Scientist: The target is a STAS/SEC14 domain-containing protein from an Anaerolineae bacterium.

Target sequence: MPYTFSWYDDDHTIGHLDMHGTVSWQEWNEAVDNLADELAKVQYRLDFIFNDRAGLPPGNPLPHLKATMKKLSLYPNMGIVVMVSKRSIATLVGAFVNIVATATKTDLNCNGGFVNTVEEALIVIAKNRTQHKVTL

Starting binder: QKKFSKEKKEEIMDVAFDVAEDFFERYVKGIEKGSEEIDEEAEKKAEEILRALIYFLFFFIFYVYNN

A model of the two together, with the target as the first chain:
Amino acid sequence: MPYTFSWYDDDHTIGHLDMHGTVSWQEWNEAVDNLADELAKVQYRLDFIFNDRAGLPPGNPLPHLKATMKKLSLYPNMGIVVMVSKRSIATLVGAFVNIVATATKTDLNCNGGFVNTVEEALIVIAKNRTQHKVTL
Amino acid sequence: QKKFSKEKKEEIMDVAFDVAEDFFERYVKGIEKGSEEIDEEAEKKAEEILRALIYFLFFFIFYVYNN
């Protein structure tokens, strides 16, 4: 199995998707379907940690990522996703964010969606949970 | 705390996917038009950029949803 899913907490509120091998787009879509199933089972907020150690799936990612967006946006109890990745990945993501921010003339204050460790991801989730936000 | 209007959310997501499509197309063309022998360092960098592109799109899915 190139990926595994587990819960970090006893209350099953923080899911961990660990991608430790090369994942196909079919396997990606299966993982997304499983996240959606977990979101559908409960009414309380779920947050997720995405731990990327995988290689890139072959093929065009855009249709698959659009489908992921459409599916997960159906669930109002979807909280945040924190990406655990290399620093070089986070830097490149920041560059893409700046391009979009400039093109849309939008202040995209992207706080801490990318971290280097699972422990950092848990801190980000805890902070987000204590902030006043409209959720379910 | 700030909320984007539905129209602004759609604009942000459209631009994000347009940016992603442009970079993906450039890397596909770069592979086809590059050396007939694949440069290992260039291939590794291209993979890293494509991975960042995937996570950039993921970031915008959840960032926009929560704002």

All structures and outcomes here come from computation, and no affinity is measured.

Assess whether L50D, F59Y and Y65F together damage predicted binding. These second-helix binder residues touch, respectively, the target's L56, C110 and F114, and S73.

Colleague: They do; predicted binding suffers, so the starting design remains our reference. D50 has no steady partner, Y59 trades target F114 for G113, and F65 shifts to target M69. Lost hydrophobic packing may matter, but no change can be blamed individually.

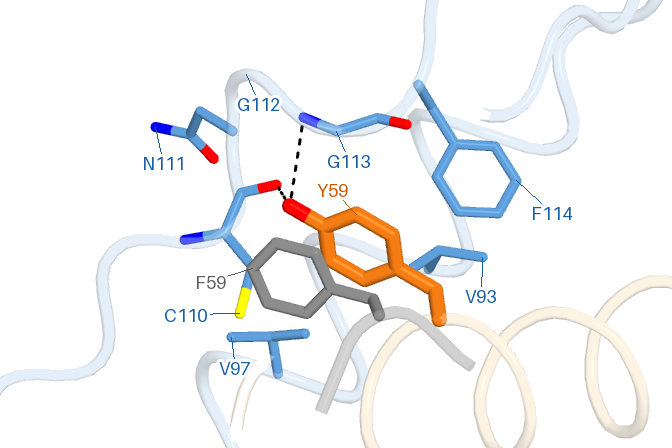
F59Y near target C110, G113 and F114, with the old side chain gray, the new orange and target residues blue. Only one of the repeated predictions is pictured each time, with dashes for its possible hydrogen bonds; only those that persist from model to model count as bonds in the text.

Scientist: Does I12M leave predicted affinity intact? This first-helix isoleucine rests against target T104 and T106.

Colleague: Yes, it is predicted to hold, and the reference stays. Methionine reaches both threonines, so it seems to fill the same space.

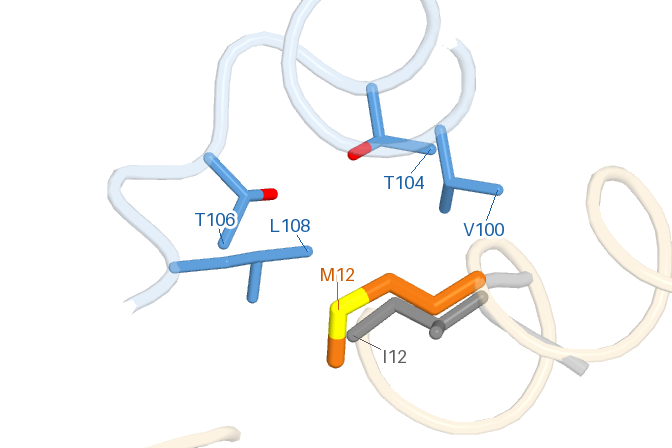
I12M beside target T104 and T106.

Scientist: If we make M13V, next door, do we lose predicted affinity? The methionine touches target M69.

Colleague: No, modelled affinity is kept, and so is the reference. The shorter valine loses that contact, suggesting it contributes little.

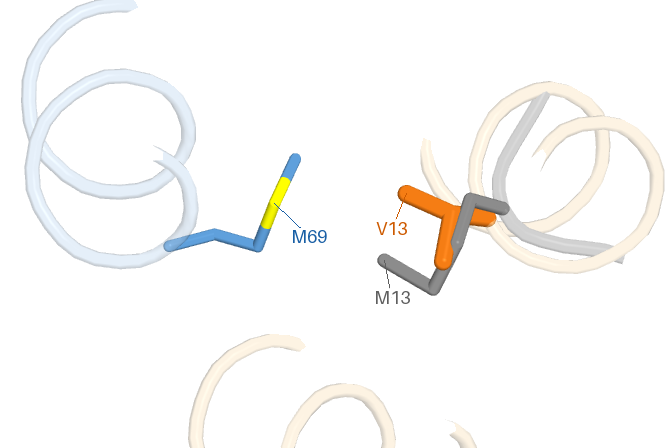
M13V beside target M69.

Scientist: Assess whether F58L is likely to gain or lose affinity. This second-helix ring sits among target W28, F50, T68 and M83.

Colleague: Likely neither; predicted affinity holds, and the reference stands. Leucine meets target W28, L65 and M83, so this hydrophobic pocket apparently needs no aromatic ring.

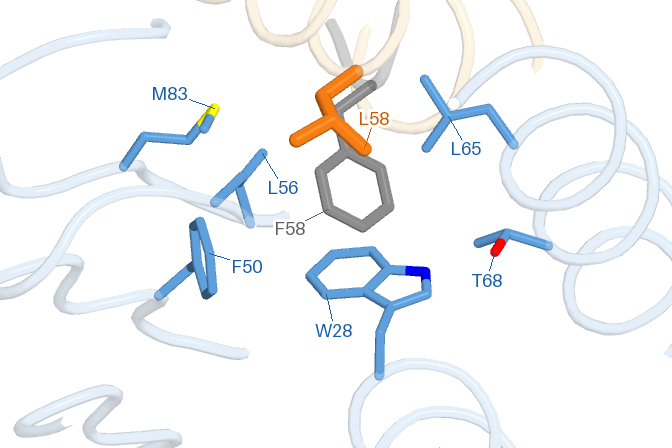
F58L among target W28, L65 and M83.

Scientist: Tell me if F60M compromises predicted binding. That second-helix phenylalanine lies against target V97, V100 and L108.

Colleague: It doesn't; it strengthens predicted binding and enters the reference. Methionine only grazes those residues, so the contacts don't explain the gain. A flexible chain may let the surrounding surfaces fit better.

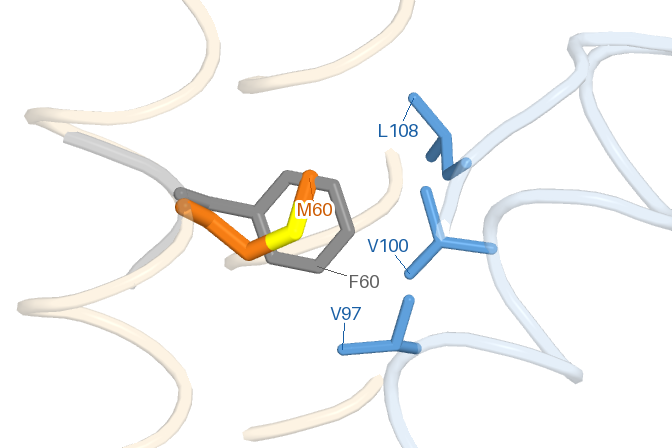
F60M near target V97, V100 and L108.

Scientist: Does Y55H favour or disfavour predicted binding? The second-helix tyrosine hydrogen-bonds to target D52 and touches M83, I89 and F114.

Colleague: Neither, the predictions suggest, so we keep tyrosine. Histidine retains the hydrogen bond and exchanges target F114 for S85. A smaller polar ring seems sufficient.

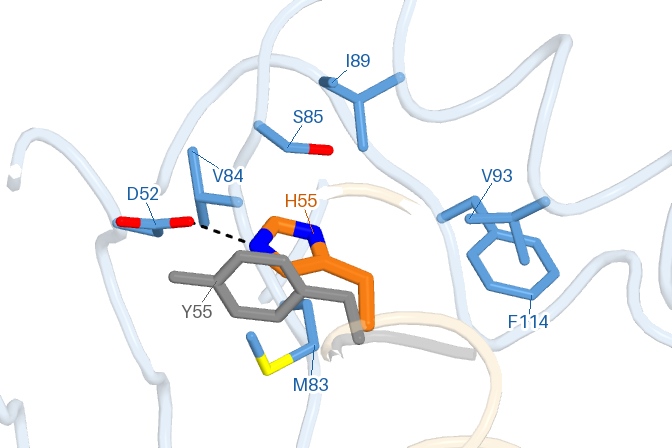
Y55H among target D52, M83, S85 and I89.

Scientist: Assess whether Y65K damages predicted binding. This tyrosine, near the second helix's end, leans on target S73.

Colleague: It doesn't; predicted binding improves, and K65 joins the reference. Lysine hydrogen-bonds to the backbone of target Y75 and lies against M78. Its long, amine-tipped chain probably suits that loop's exposed carbonyls.

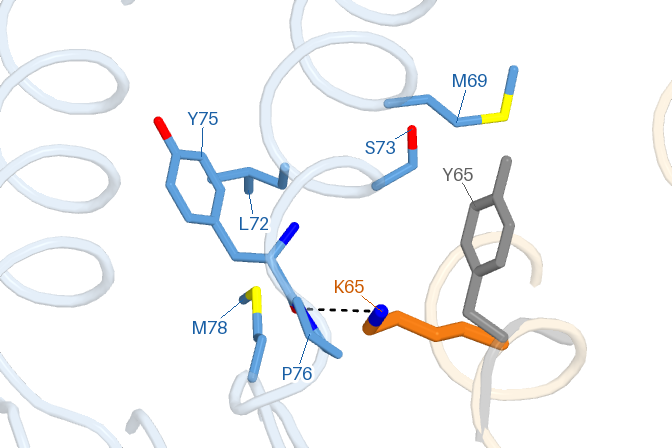
Y65K near target S73, Y75 and M78.

Scientist: Does R51K leave predicted affinity intact? The second-helix arginine makes a salt bridge with target D52 and a hydrogen bond to A54's backbone.

Colleague: Yes, computed affinity is intact; the reference keeps arginine. Lysine preserves both interactions, so either positive side chain appears to serve.

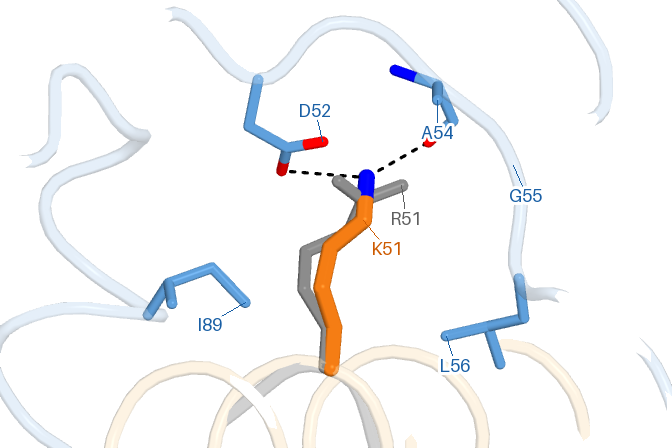
R51K beside target D52 and A54.

Scientist: If we make K8P, do we lose predicted affinity? This first-helix lysine hydrogen-bonds to the backbone of target T104.

Colleague: Yes, predicted affinity falls sharply, and the change is dropped. Proline has no steady target contact, while binder F4 and E11 lose target T106 and T104. It cannot donate the hydrogen bond and may also distort the helix.

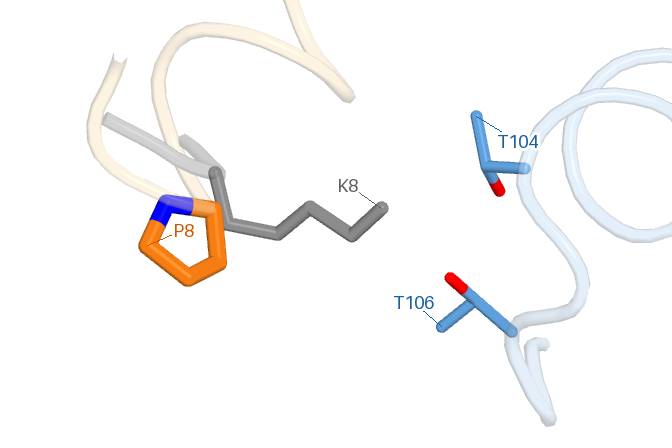
K8P near target T104 and T106.

Scientist: Assess whether Y55H is likely to gain or lose affinity with K65 present. Here tyrosine hydrogen-bonds to target D52 and touches F50, M83, S85, I89 and F114.

Colleague: Likely neither; predicted affinity holds and the reference stays. Histidine loses target F50 and F114 but keeps the hydrogen bond, perhaps the more important contact.

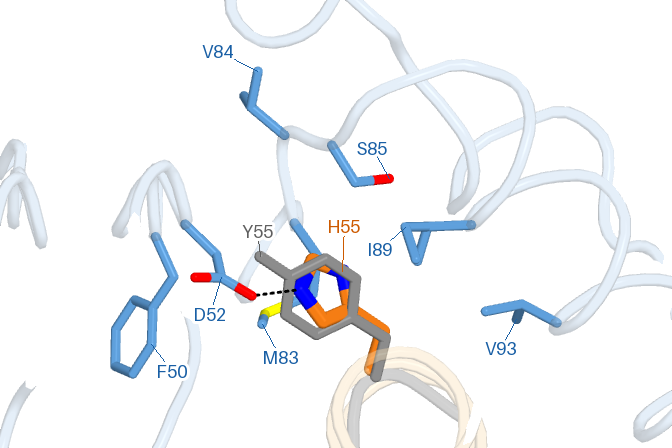
Y55H near target F50, D52, M83 and I89.

Scientist: Tell me if E21K, R51K and L53W compromise predicted binding. First-helix E21 touches target L62, while second-helix R51 pairs with target D52 and L53 touches F96.

Colleague: Yes, predicted binding is compromised, so none is kept. K21 only brushes target L62, K51 retains its salt bridge, and W53 additionally reaches target P61 and L62. R51K alone is neutral, so the charge reversal or tryptophan's bulk seems more suspect.

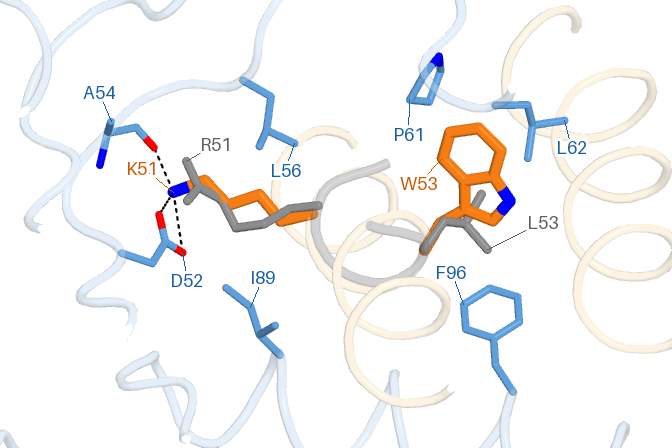
R51K and L53W near target D52, P61, L62 and F96.

Scientist: Do F24Y, E47Q and F58I favour or disfavour predicted binding? First-helix F24 touches target N60 and P61. On the second helix, E47 has no steady partner and F58 meets target W28, T68 and M83.

Colleague: They favour it in the predictions, and all enter the reference. Y24 keeps its partners, Q47 grazes target L56, and I58 meets target W28, F50, L65 and M83. Isoleucine may fit that pocket well, but the credit cannot be divided.

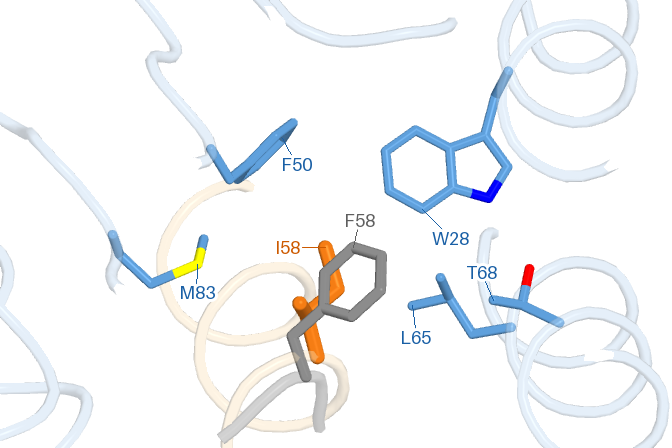
F58I among target W28, F50, L65 and M83.

Scientist: Assess whether F4Y, F17W and L57V damage predicted binding. F4, in the binder's opening loop, touches target T106 and L108. First-helix F17 covers target L62, L65, K66 and M69, and second-helix L57 meets target L65.

Colleague: They don't; predicted binding is stable, and the reference stands. Y4 loses target L108, W17 loses L62, and V57 keeps L65. A new salt bridge between binder E21 and target K66 may compensate.

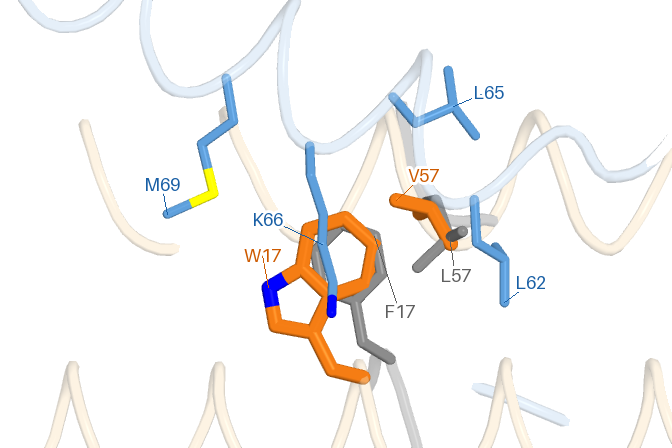
F17W and L57V near target L62, L65, K66 and M69.

Scientist: Does F56Y leave predicted affinity intact? This second-helix ring lies on target V93, F96, V97 and V100.

Colleague: Yes, no real shift is predicted, so phenylalanine stays. Tyrosine keeps the same partners, and its hydroxyl seems to be tolerated without helping.

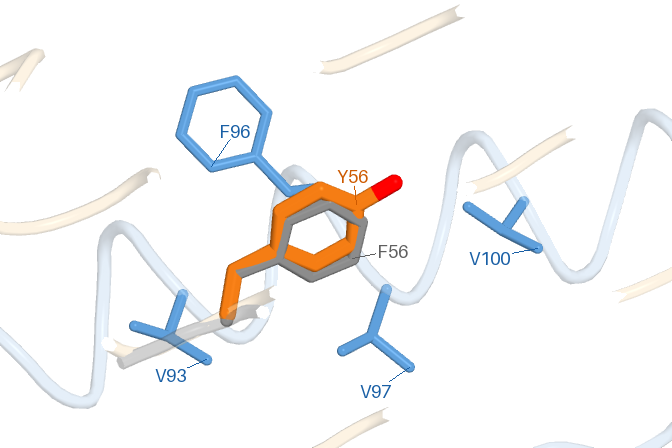
F56Y against target V93, F96, V97 and V100.

Scientist: If we make G34A, L53T and Y55H, do we lose predicted affinity? First-helix G34 has no steady partner, L53 touches target F96, and Y55 hydrogen-bonds to target D52.

Colleague: No, we gain predicted affinity, and this becomes the reference. A34 remains off the interface, T53 skims target F96, and H55 hydrogen-bonds to both target D52 and S85. Y55H alone is neutral on earlier references, so the gain may involve alanine steadying the helix, threonine making room, or the combination.

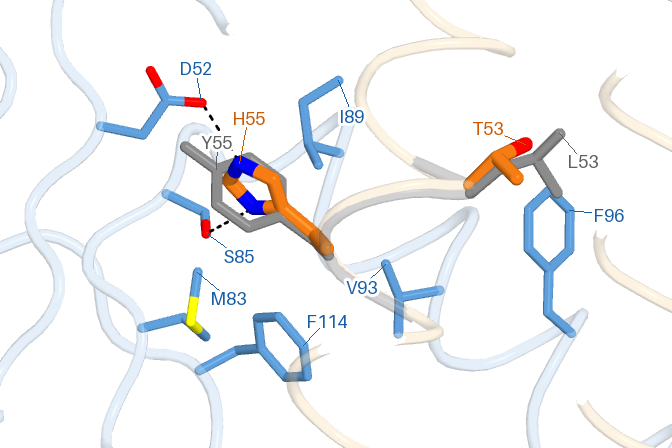
Y55H and L53T near target D52, S85 and F96.

Scientist: Assess whether I12N, M13L and F62R are likely to gain or lose affinity. I12 touches target T104 and L108, M13 touches M69, and second-helix F62 sits among target L72, M78 and V81.

Colleague: They are predicted to lose a great deal, and are dropped. No reliable bound arrangement emerges, so the new contacts are unknown. Putting polar asparagine and charged arginine into hydrophobic sites is a plausible cause.

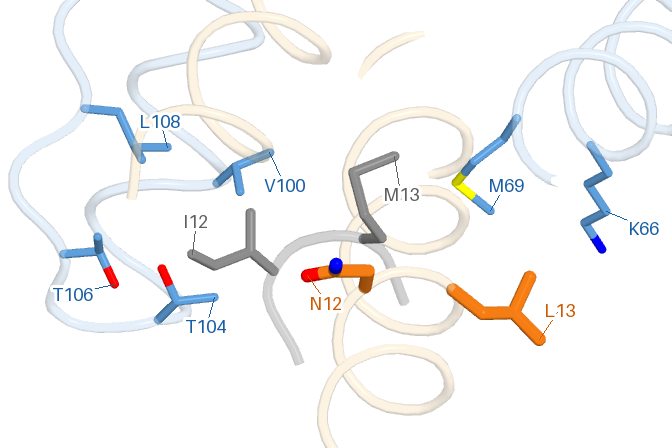
I12N and M13L, laid onto the reference's pose, near target M69, T104 and L108.

Scientist: Tell me if A52P compromises predicted binding. This second-helix alanine nestles against target L92 and F96.

Colleague: Yes, predicted binding is badly compromised, so alanine stays. Proline keeps only target L92, and binder E48 and L50 also lose contacts. Lacking a backbone amide hydrogen, proline probably distorts this central helix.

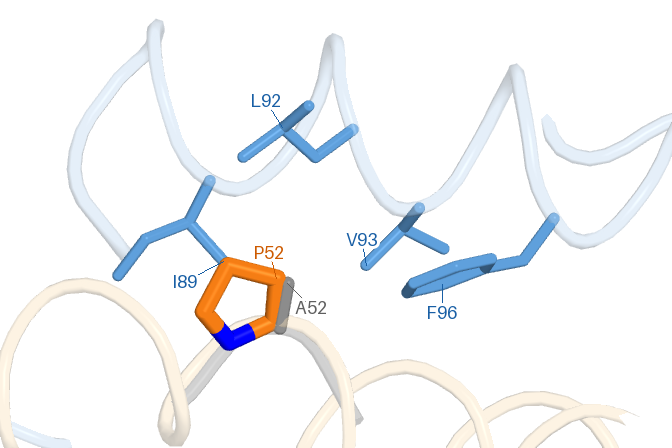
A52P beside target L92 and F96.

Scientist: Do Y24W, R51Y and Y63F favour or disfavour predicted binding? Y24 touches target G59 to P61 and hydrogen-bonds to N60's backbone, R51 pairs with target D52, and second-helix Y63 touches target L108.

Colleague: They disfavour it in the predictions, and the reference stays. W24 loses the hydrogen bond, while F63 keeps target L108. Y51 gains packing and hydrogen-bonds to target D52, but cannot form the salt bridge. Either lost polar interaction could be responsible.

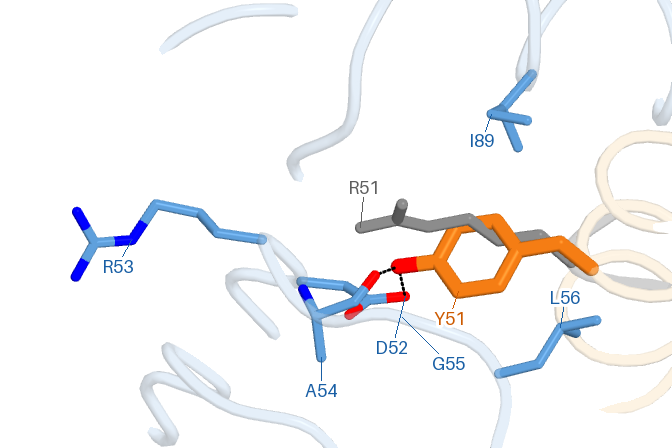
R51Y near target D52, A54 and L56.

Scientist: Assess whether F23L damages predicted binding. This first-helix ring touches target F96 and I99.

Colleague: It doesn't; predicted binding is stable, and the reference keeps phenylalanine. Leucine reaches only target F96, suggesting the I99 contact is dispensable.

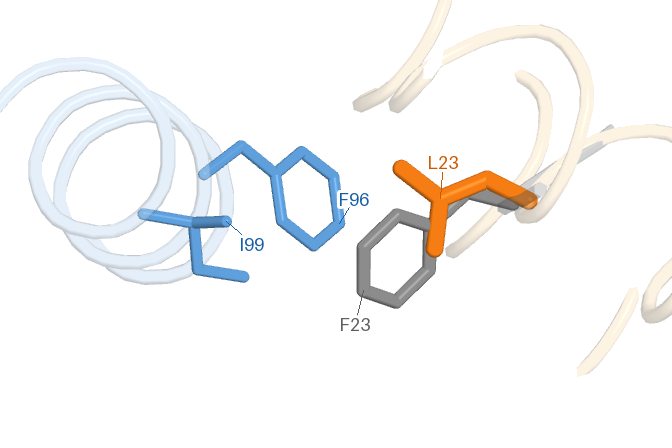
F23L near target F96 and I99.

Scientist: Which design is best overall, and what does this target want?

Colleague: The current reference, carrying F24Y, G34A, E47Q, L53T, Y55H, F58I, F60M and Y65K. It has a confidently modelled interface and is predicted to bind far better than the start.

Final binder: QKKFSKEKKEEIMDVAFDVAEDFYERYVKGIEKASEEIDEEAEKKAQEILRATIHFLIFMIFYVKNN

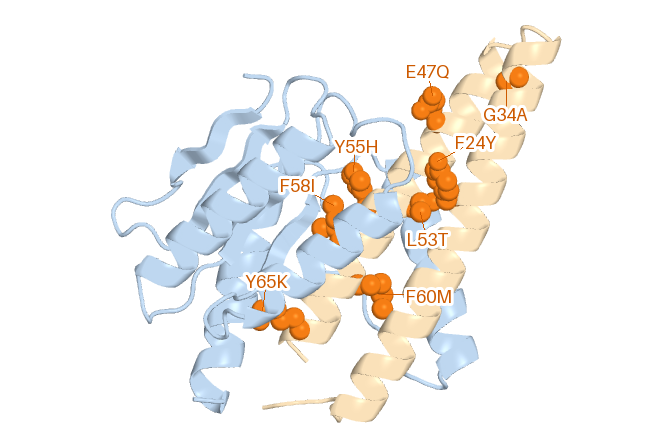
The final complex, with the target pale blue, the binder pale orange and changed side chains as orange spheres.

The predictions favour a largely hydrophobic second helix. Binder position 56 takes an aromatic ring against target V93 to V100, 58 a hydrophobic chain, not necessarily aromatic, by target W28 and M83, and 62 keeps phenylalanine by target L72 and V81. Methionine beats phenylalanine at 60. On the first helix, hydrophobic residues at 12 and 17 cover target T104 and the L62 to M69 stretch.

Around that core, the predictions favour a positive charge at binder position 51 and a hydrogen-bonding ring at 55, both facing target D52, with lysines at 8 and 65 reaching the target's backbone. Avoid proline at 8 and 52. On weaker evidence from combined changes, also avoid polar residues at 12 and 62, aspartate at 50, tryptophan at 53 and loss of the charge at 51.